# Variants of a minibinder against a universal stress protein

The target is a universal stress protein from Halobacteria.

Target sequence: MSSVDEVLVAFDGTPLSEKALAHALDVYSDASITVFHVIDYIEESYTAKALVGDETLRKRAQERSAELLAEAEAKAAEHDREVQTASKVGKSADEILKYAETHGIDVIVIGSHGRSGVARMLMGSVAETVMKRASVPVTVVR

Starting binder sequence: MKTVSMTMYYDKKNGEDYVAFEVRMEGEGFTEEELKKIVEVANAHLDYMDEHPELFEKHTGDGEFLKLGFTAPVDELPSPEEFFKKLQ

In silico complex, binder last:
């Protein structure tokens, strides 16, 4: 049985991603936790790019990412834990998978959205893509 | 042989339900259809846990998660009703 030493938590600052972080801190209490945010400013509207330019959008996105990761560090500190943080520009599933492969991640933890008002809950498209393609265990949190 | 391990976690903290699900796939050459089935089975187990909180809540205690799981061939994955029967 291999030990879990390195855990990657996908984080976007939503309540669901906060649940995913809390789960990882509890269940993988002896592991190193990396909180990972994918910056997807490329999906900004054409209008926003035309008004303020690509460089400005990139800088704003990076600033928001730094703020989110600082919030994650503060959340971990409430659990008496330190976490590492990282961010990458790109598409969420692709960057999560790439980071996990290149950084020796043993488990990926990711939040999954449910559908309100239906008996059947569905896994979000990012979580589904990561689960289907990951070479390591994937924990999905609701 | 292609096998799938699924580990499920349940806890209740400060009045809030905590449900998590870990998937590990072992073997090579999982087809697109098999991967889709794995996702469908994972969703079914998550849905079952969300729909039956009292069943899982009574098995938590001492600040510990309820943790249970299975390992099965990809073509023999259990339904949630079949797997969670042991909690009743």
């Amino acid at each position: 049985m291999s030990s879990v030493d390195e855990v990657l938590v996908a984080f976007d600052g939503t309540p669901l991603s906060e649940k995913a972080l809390a789960h990882a801190l509890d269940v993988y209490s002896d592991a190193s936790i990396t909180v990972f945010h994918v910056i997807d400013y490329i999906e900004e509207s054409y209008t926003a790019k035309a008004l303020v330019g690509d460089e400005t959008l990139r800088k704003r996105a990076q600033e928001r990412s730094a703020e989110l990761l600082a919030e994650a560090e503060a959340k971990a500190a409430e659990h008496d834990r330190e976490v590492q943080t990282a961010s990458k520009v790109g598409k969420s599933a692709d960057e999560i998978l790439k980071y996990a492969e290149t950084h020796g991640i043993d488990v990926i933890v990711i939040g999954s959205h449910g559908r309100s008002g239906v008996a059947r809950m569905l896994m979000g498209s990012v979580a589904e893509t990561v689960m289907k393609r990951a070479s390591v265990p994937v924990t999905v949190v609701r | 042989m292609k096998t799938v391990s699924m580990t499920m976690y349940y806890d209740k903290k400060n009045g809030e339900d905590y449900v998590a699900f870990e998937v590990r796939m072992e073997g090579e050459g999982f087809t697109e259809e098999e991967l889709k089935k794995i996702v469908e089975v994972a969703n079914a187990h998550l849905d079952y846990m969300d729909e039956h909180p009292e069943l899982f809540e009574k098995h938590t205690g001492d600040g510990e998660f309820l943790k249970l799981g299975f390992t099965a061939p990809v073509d023999e994955l259990p339904s949630p009703e079949e797997f969670f029967k042991k909690l009743q």

All structures and binding effects described here are computed rather than measured.

## 1. Asp17Tyr

Predicted affinity following Asp17Tyr is maintained at about the level of the starting design. Asp17 sits in a binder loop and only grazes target Lys19, and the tyrosine finds no lasting partner. The pose shifts, and binder Tyr18 loses its hydrogen bond to the backbone of target His23, at no evident cost. The starting design remains the current lead.

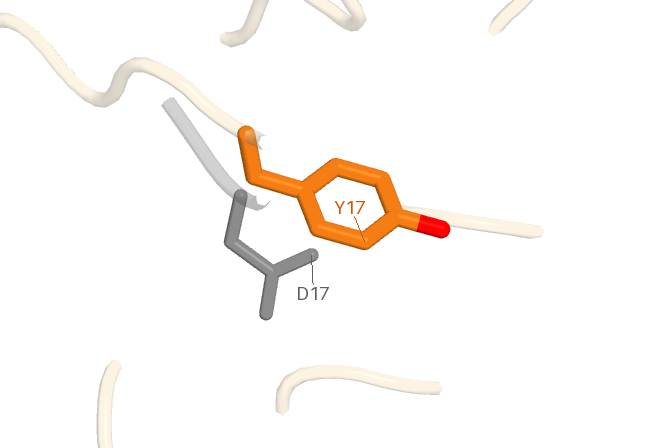
Asp17Tyr, with the old binder laid onto the new pose, the old side chain gray and the new one orange; target residues, blue in close-ups, are too distant to be drawn here. These views use one predicted model apiece and draw its polar contacts as dashes; the description keeps to bonds found in a majority of the models.

## 2. Leu35Tyr

Once Leu35Tyr is made, the modelled interaction is preserved much as in the current lead. Leu35, on the binder's first helix, rests against target Lys132. Tyrosine keeps that packing and adds a hydrogen bond to the lysine's backbone, while the bond from binder Tyr18 to target His23 disappears. Gain and loss may offset each other, and the swap is not kept.

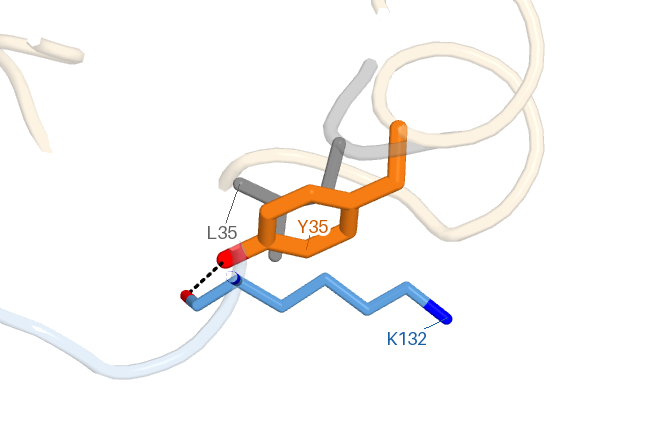
Leu35Tyr beside target Lys132.

## 3. Tyr9Ile

Here's what Tyr9Ile does to this binder: it lowers predicted affinity. Tyr9, on the binder's first strand, lies against His23 and Val27 of a target helix. The mutant cannot be placed reliably, so its contacts are unknown, but a shorter, branched side chain probably cannot cover the surface that the ring does. Tyrosine stays.

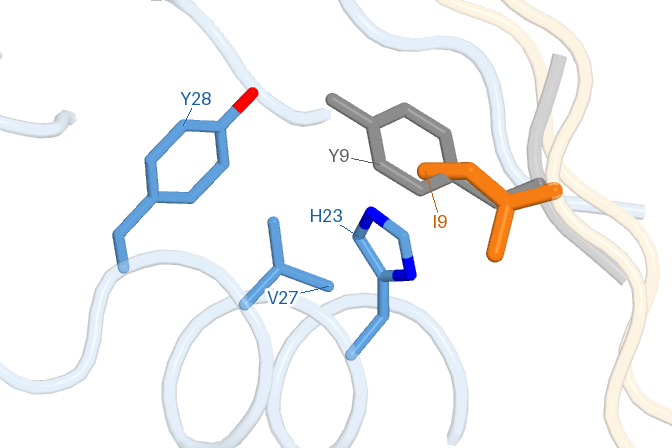
Tyr9Ile with target His23, Val27 and Tyr28.

## 4. Glu22Asp

Computed affinity following Glu22Asp stays close to that of the current lead. Glu22 belongs to the binder's second strand, which pairs with a target strand through backbone hydrogen bonds. The glutamate hydrogen-bonds to target Tyr28 and Thr139 and lies against Pro137 and Thr139. Aspartate, one methylene shorter, bonds instead to target His23 and contacts His23, Thr139 and Val141.

The binder shifts as well. Its Val19 and Val23 gain backbone hydrogen bonds to target Lys19 and Val140, respectively, and its Phe21 meets target Met121. In exchange, binder Lys13 loses a salt bridge to target Asp26, and binder Tyr18 lets go of target His23. This looks like an even trade, and Glu22 is retained.

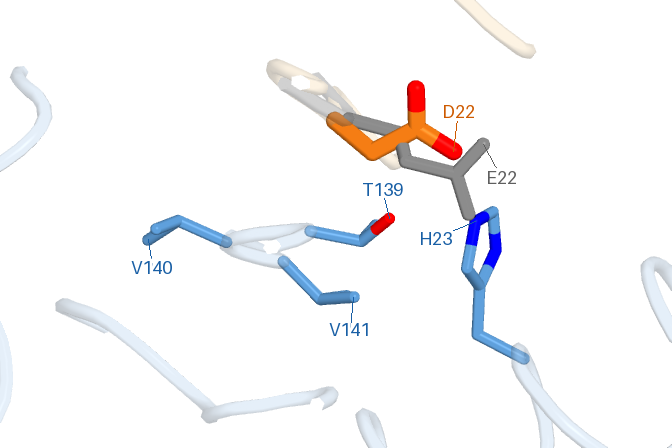
Glu22Asp, with the old binder laid onto the new pose, near target His23, Thr139, Val140 and Val141.

## 5. Glu22His

Once Glu22His is made, the predicted interaction is undermined, and no dependable binding geometry emerges. Histidine can form hydrogen bonds, but its rigid, mostly neutral ring may not reach target Tyr28 and Thr139 as a flexible carboxylate does. Polarity alone seems insufficient, and the current lead stands.

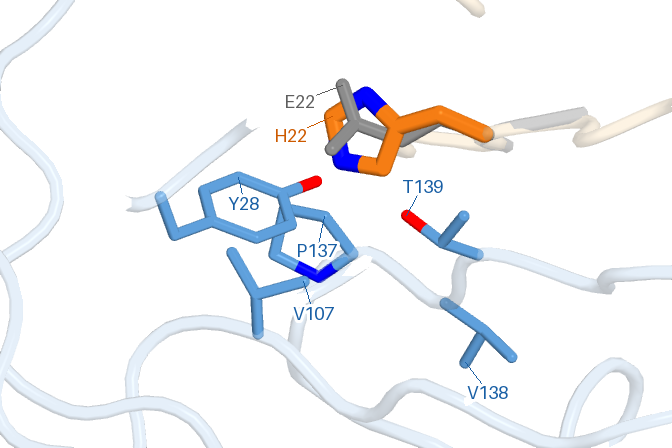
Glu22His with target Tyr28, Pro137 and Thr139 among its neighbours.

## 6. Glu22Pro

Glu22Pro sharply lowers this binder's expected affinity and is set aside. The complex is too uncertain to read, but the chemistry suggests a double penalty. Proline removes the carboxylate that bonds to target Tyr28 and Thr139, and it also constrains the backbone and lacks an amide hydrogen. That could distort the strand just where binder Phe21 and Val23 pair with target Val140 and Val138.

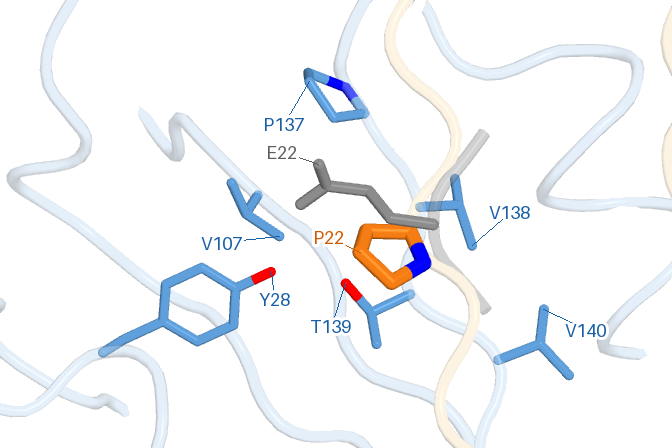
Glu22Pro with target Tyr28, Val107 and Pro137 through Val140.

## 7. Glu22Trp

Modelled affinity following Glu22Trp decreases relative to the current lead, which keeps its glutamate. The mutant has no well-defined position on the target. I suspect the bulky indole is hard to accommodate near target Tyr28 and Thr139, and it cannot accept hydrogen bonds as the carboxylate can.

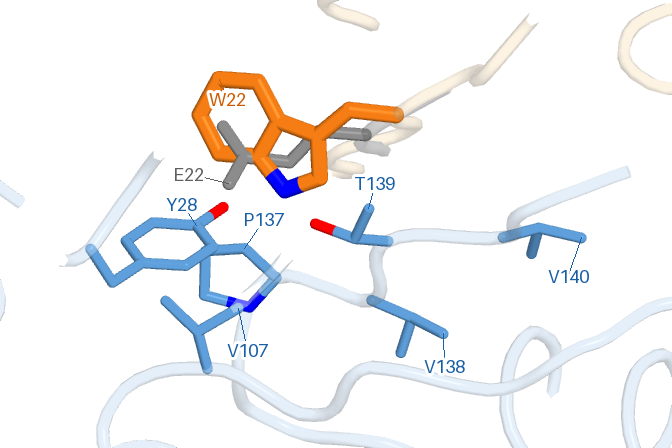
Glu22Trp near target Tyr28, Val107 and the stretch from Pro137 to Val140.

## 8. Glu22Ile

With Glu22Ile in place, the computed interaction is weakened, and the binder's placement becomes uncertain. Isoleucine generally suits a strand and is fairly compact, so neither backbone strain nor bulk is an obvious explanation. More likely, it offers nothing to replace the polar contacts with target Tyr28 and Thr139. The swap is dropped.

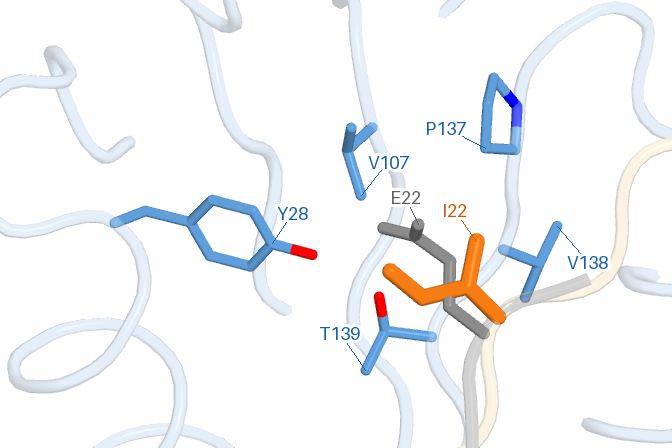
Glu22Ile alongside target Tyr28, Val107, Pro137, Val138 and Thr139.

## 9. Ala20Gly

What Ala20Gly does to this binder is lower its predicted affinity. Ala20, also on the binder's pairing strand, tucks its methyl group against target His23 and Val141. Glycine removes that group and makes the backbone more flexible. Either could matter, and there is no trustworthy mutant structure to help decide. Alanine stays.

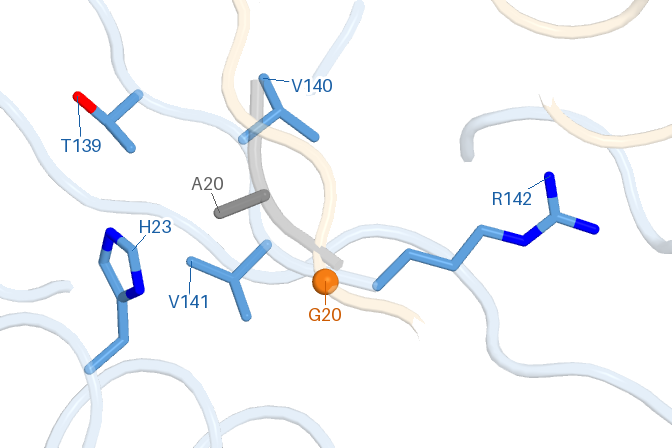
Ala20Gly with target His23 and Thr139 through Arg142.

## 10. Glu22Tyr

Expected affinity following Glu22Tyr falls below that of the current lead, so the swap is not kept. The hydroxyl could in principle bond to target Tyr28 or Thr139, as glutamate does, but no convincing arrangement appears. Among the replacements here, only aspartate holds level, which suggests a preference for a carboxylate on a modest side chain.

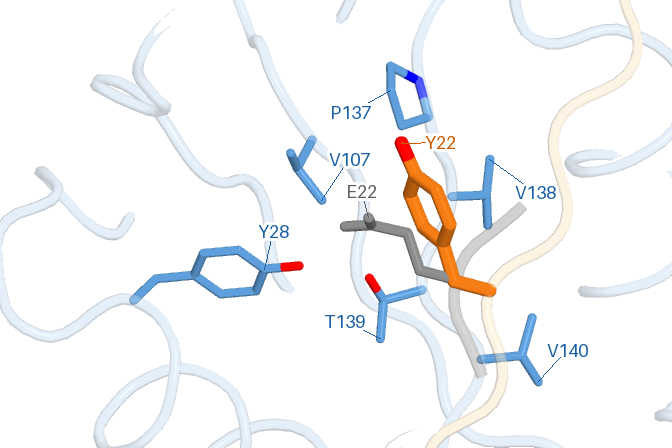
Glu22Tyr among target residues including Tyr28, Pro137 and Thr139.

## 11. Ala20Leu

Once Ala20Leu is made, the modelled interaction is undermined, and the binding mode is left unresolved. Leucine offers more hydrophobic surface, but the space against target His23 and Val141 probably cannot hold it while the strands stay paired. Since glycine also loses ground, a methyl group seems to be about the size this spot takes. The current lead is unchanged.

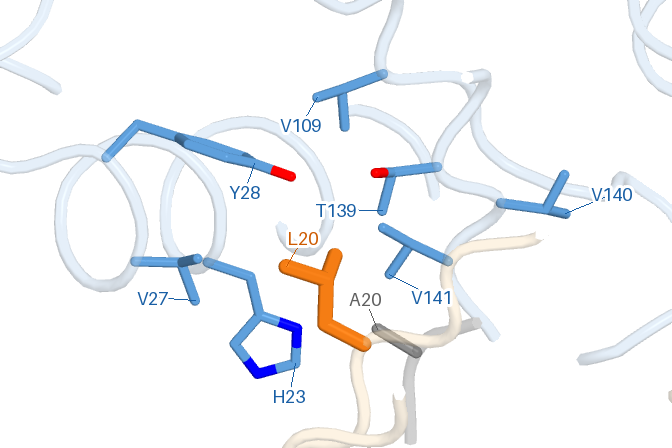
Ala20Leu with target residues including His23, Val27, Tyr28 and Val141.

## 12. Val39Trp

Here's what Val39Trp does: it leaves predicted affinity about unchanged. Val39, on the binder's first helix, sits against target Glu128, Met131 and Lys132. Tryptophan keeps the first two, gives up Lys132 and reaches target Met121 and Ala127, while binder Tyr18 loses its bond to the backbone of target His23. There is apparently room for a large ring but no net reward, so valine remains.

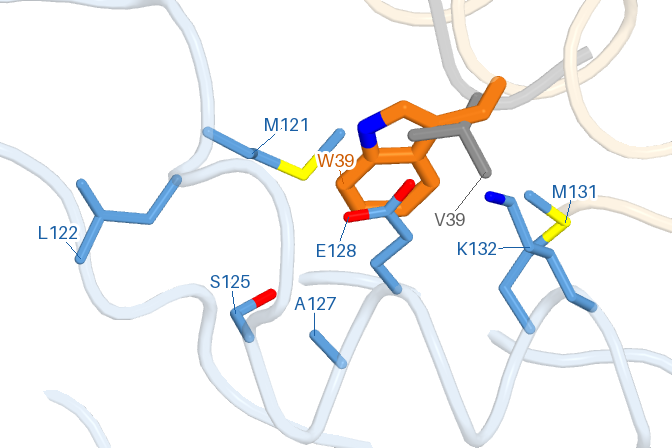
Val39Trp with target residues including Met121, Ala127, Glu128, Met131 and Lys132.

## 13. Lys13His

Computed affinity following Lys13His is roughly maintained against the current lead. The binder's loop lysine forms a salt bridge with target Asp26, which histidine merely brushes. Binder Tyr18 also loses its bond and packing with target His23, while binder Asp17 gains a backbone hydrogen bond to target Lys19. Either this bridge contributes little or the new bond compensates. Lys13 is retained.

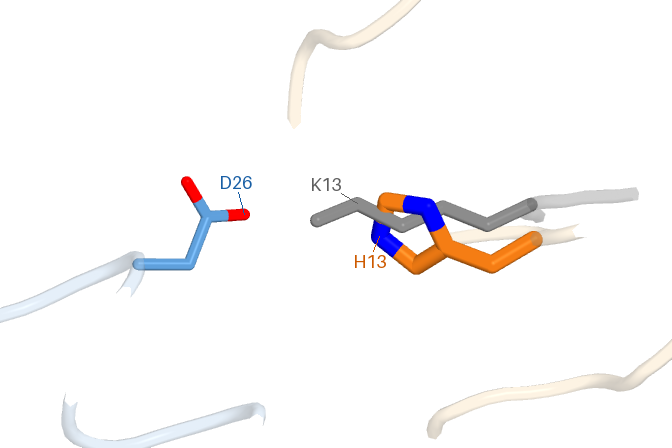
Lys13His and target Asp26.

## 14. Asp11Lys

Once Asp11Lys is made, the predicted interaction is greatly strengthened. Asp11, in the same binder loop, has no stable contact with the target, whereas lysine forms a salt bridge with target Asp26. Reversing the charge supplies a partner for that carboxylate and may also relieve longer-range repulsion, which could explain the size of the gain. This mutant becomes the current lead.

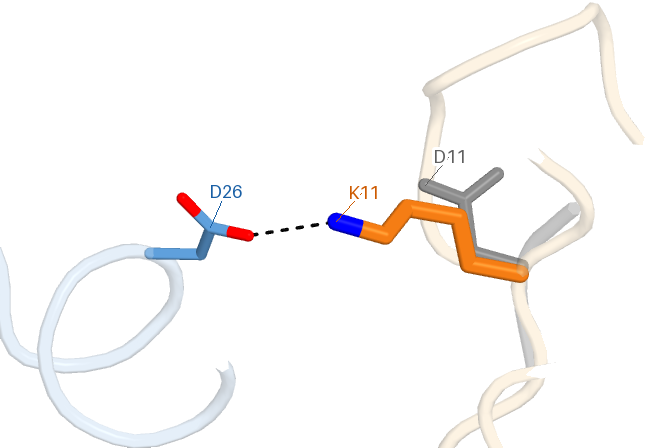
Asp11Lys and target Asp26.

## 15. Lys36Asp

Lys36Asp raises the expected affinity of the current lead. Lys36, on the binder's first helix, makes only glancing contact with target Lys132, another positive charge. Aspartate turns that encounter into a salt bridge. It also sits close to the negative charge of target Glu128, but the attraction appears to outweigh the repulsion. The swap is carried forward with Asp11Lys.

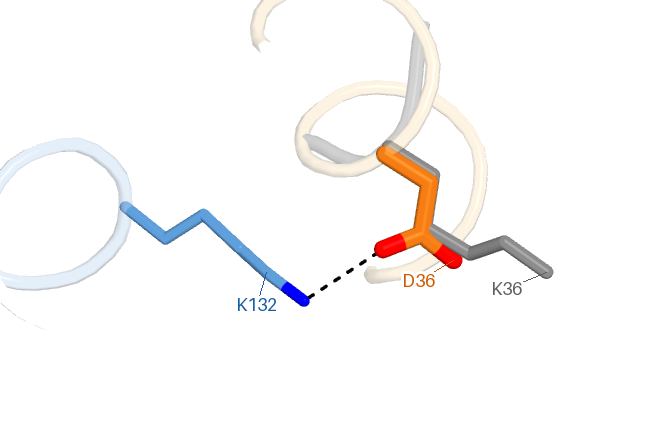
Lys36Asp beside target Lys132.

## 16. Asp17Arg

Modelled affinity following Asp17Arg holds about level with the current lead. In that design, binder Asp17 hydrogen-bonds to target Lys19 through its backbone, and arginine does the same. A main-chain contact can survive a charge reversal, and the similarly neutral tyrosine result suggests that this side chain matters little. The swap is not adopted.

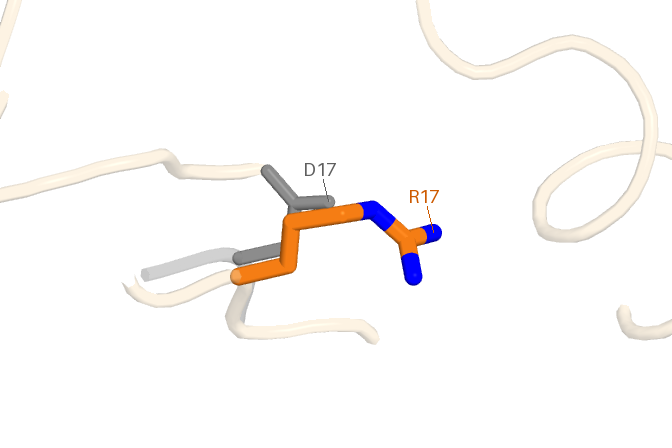
Asp17Arg, with no target residue near enough to be drawn.

## 17. Phe21Ile

Once Phe21Ile is made, the computed interaction is strengthened over the current lead. Both residues pair backbone to backbone with target Val140, so the direct contacts do not explain the gain. Elsewhere, binder Lys11 now nestles against target Asp26 and binder Tyr18 against target Lys19 and His23, while binder Glu16 loses its packing with Lys19. Isoleucine's preference for strands may help settle this segment and the adjoining loop. The swap is kept.

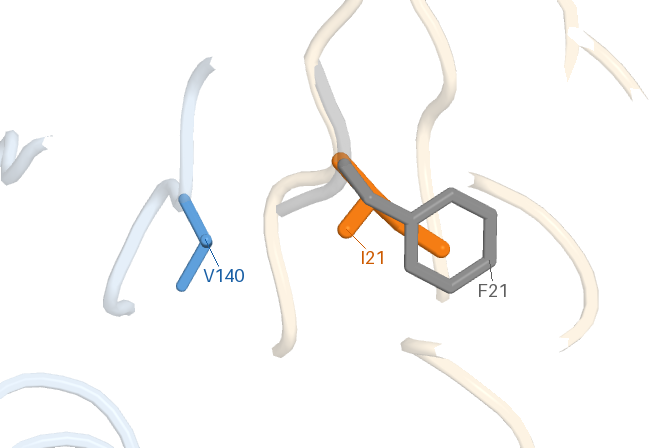
Phe21Ile opposite target Val140.

## The final design and what the target favors

The best design overall carries Asp11Lys, Lys36Asp and Phe21Ile. It is predicted to bind far better than the start, and its interface is modelled with confidence.

Final binder sequence: MKTVSMTMYYKKKNGEDYVAIEVRMEGEGFTEEELDKIVEVANAHLDYMDEHPELFEKHTGDGEFLKLGFTAPVDELPSPEEFFKKLQ

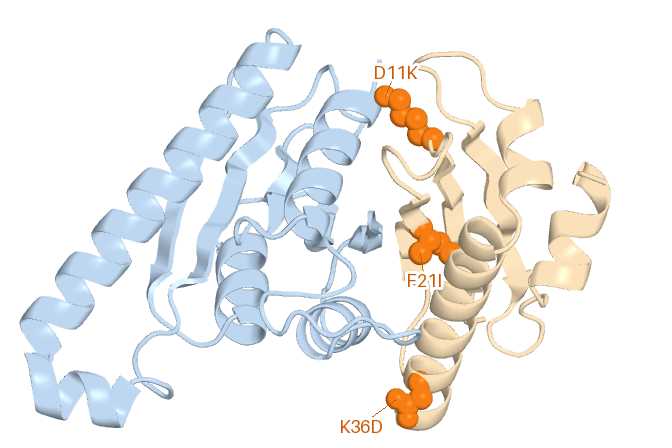
The whole final complex, with the target pale blue, the binder pale orange and the side chains that differ from the start as orange spheres.

The predictions favor a binder strand whose positions 19, 21 and 23 pair with the backbone of target Arg142, Val140 and Val138. Along it, they prefer alanine at 20, isoleucine over phenylalanine at 21, and an acidic residue at 22, where glutamate reaches target Tyr28. On the first strand, tyrosine is preferred to isoleucine at 9, against target His23 and Val27.

Around this core, they favor complementary charges: lysine at binder position 11 for target Asp26, the largest predicted gain, and aspartate at 36 for target Lys132. The final model also has salt bridges from binder Glu32 to target Lys132 and from binder Asp47 and Asp50 to target Arg142, though no swap tests them.

Binder positions 13, 17, 35 and 39 tolerate the swaps tried without predicted benefit. The changes to avoid, by these predictions, are isoleucine at 9, glycine or leucine at 20, and loss of the carboxylate at 22, above all to proline.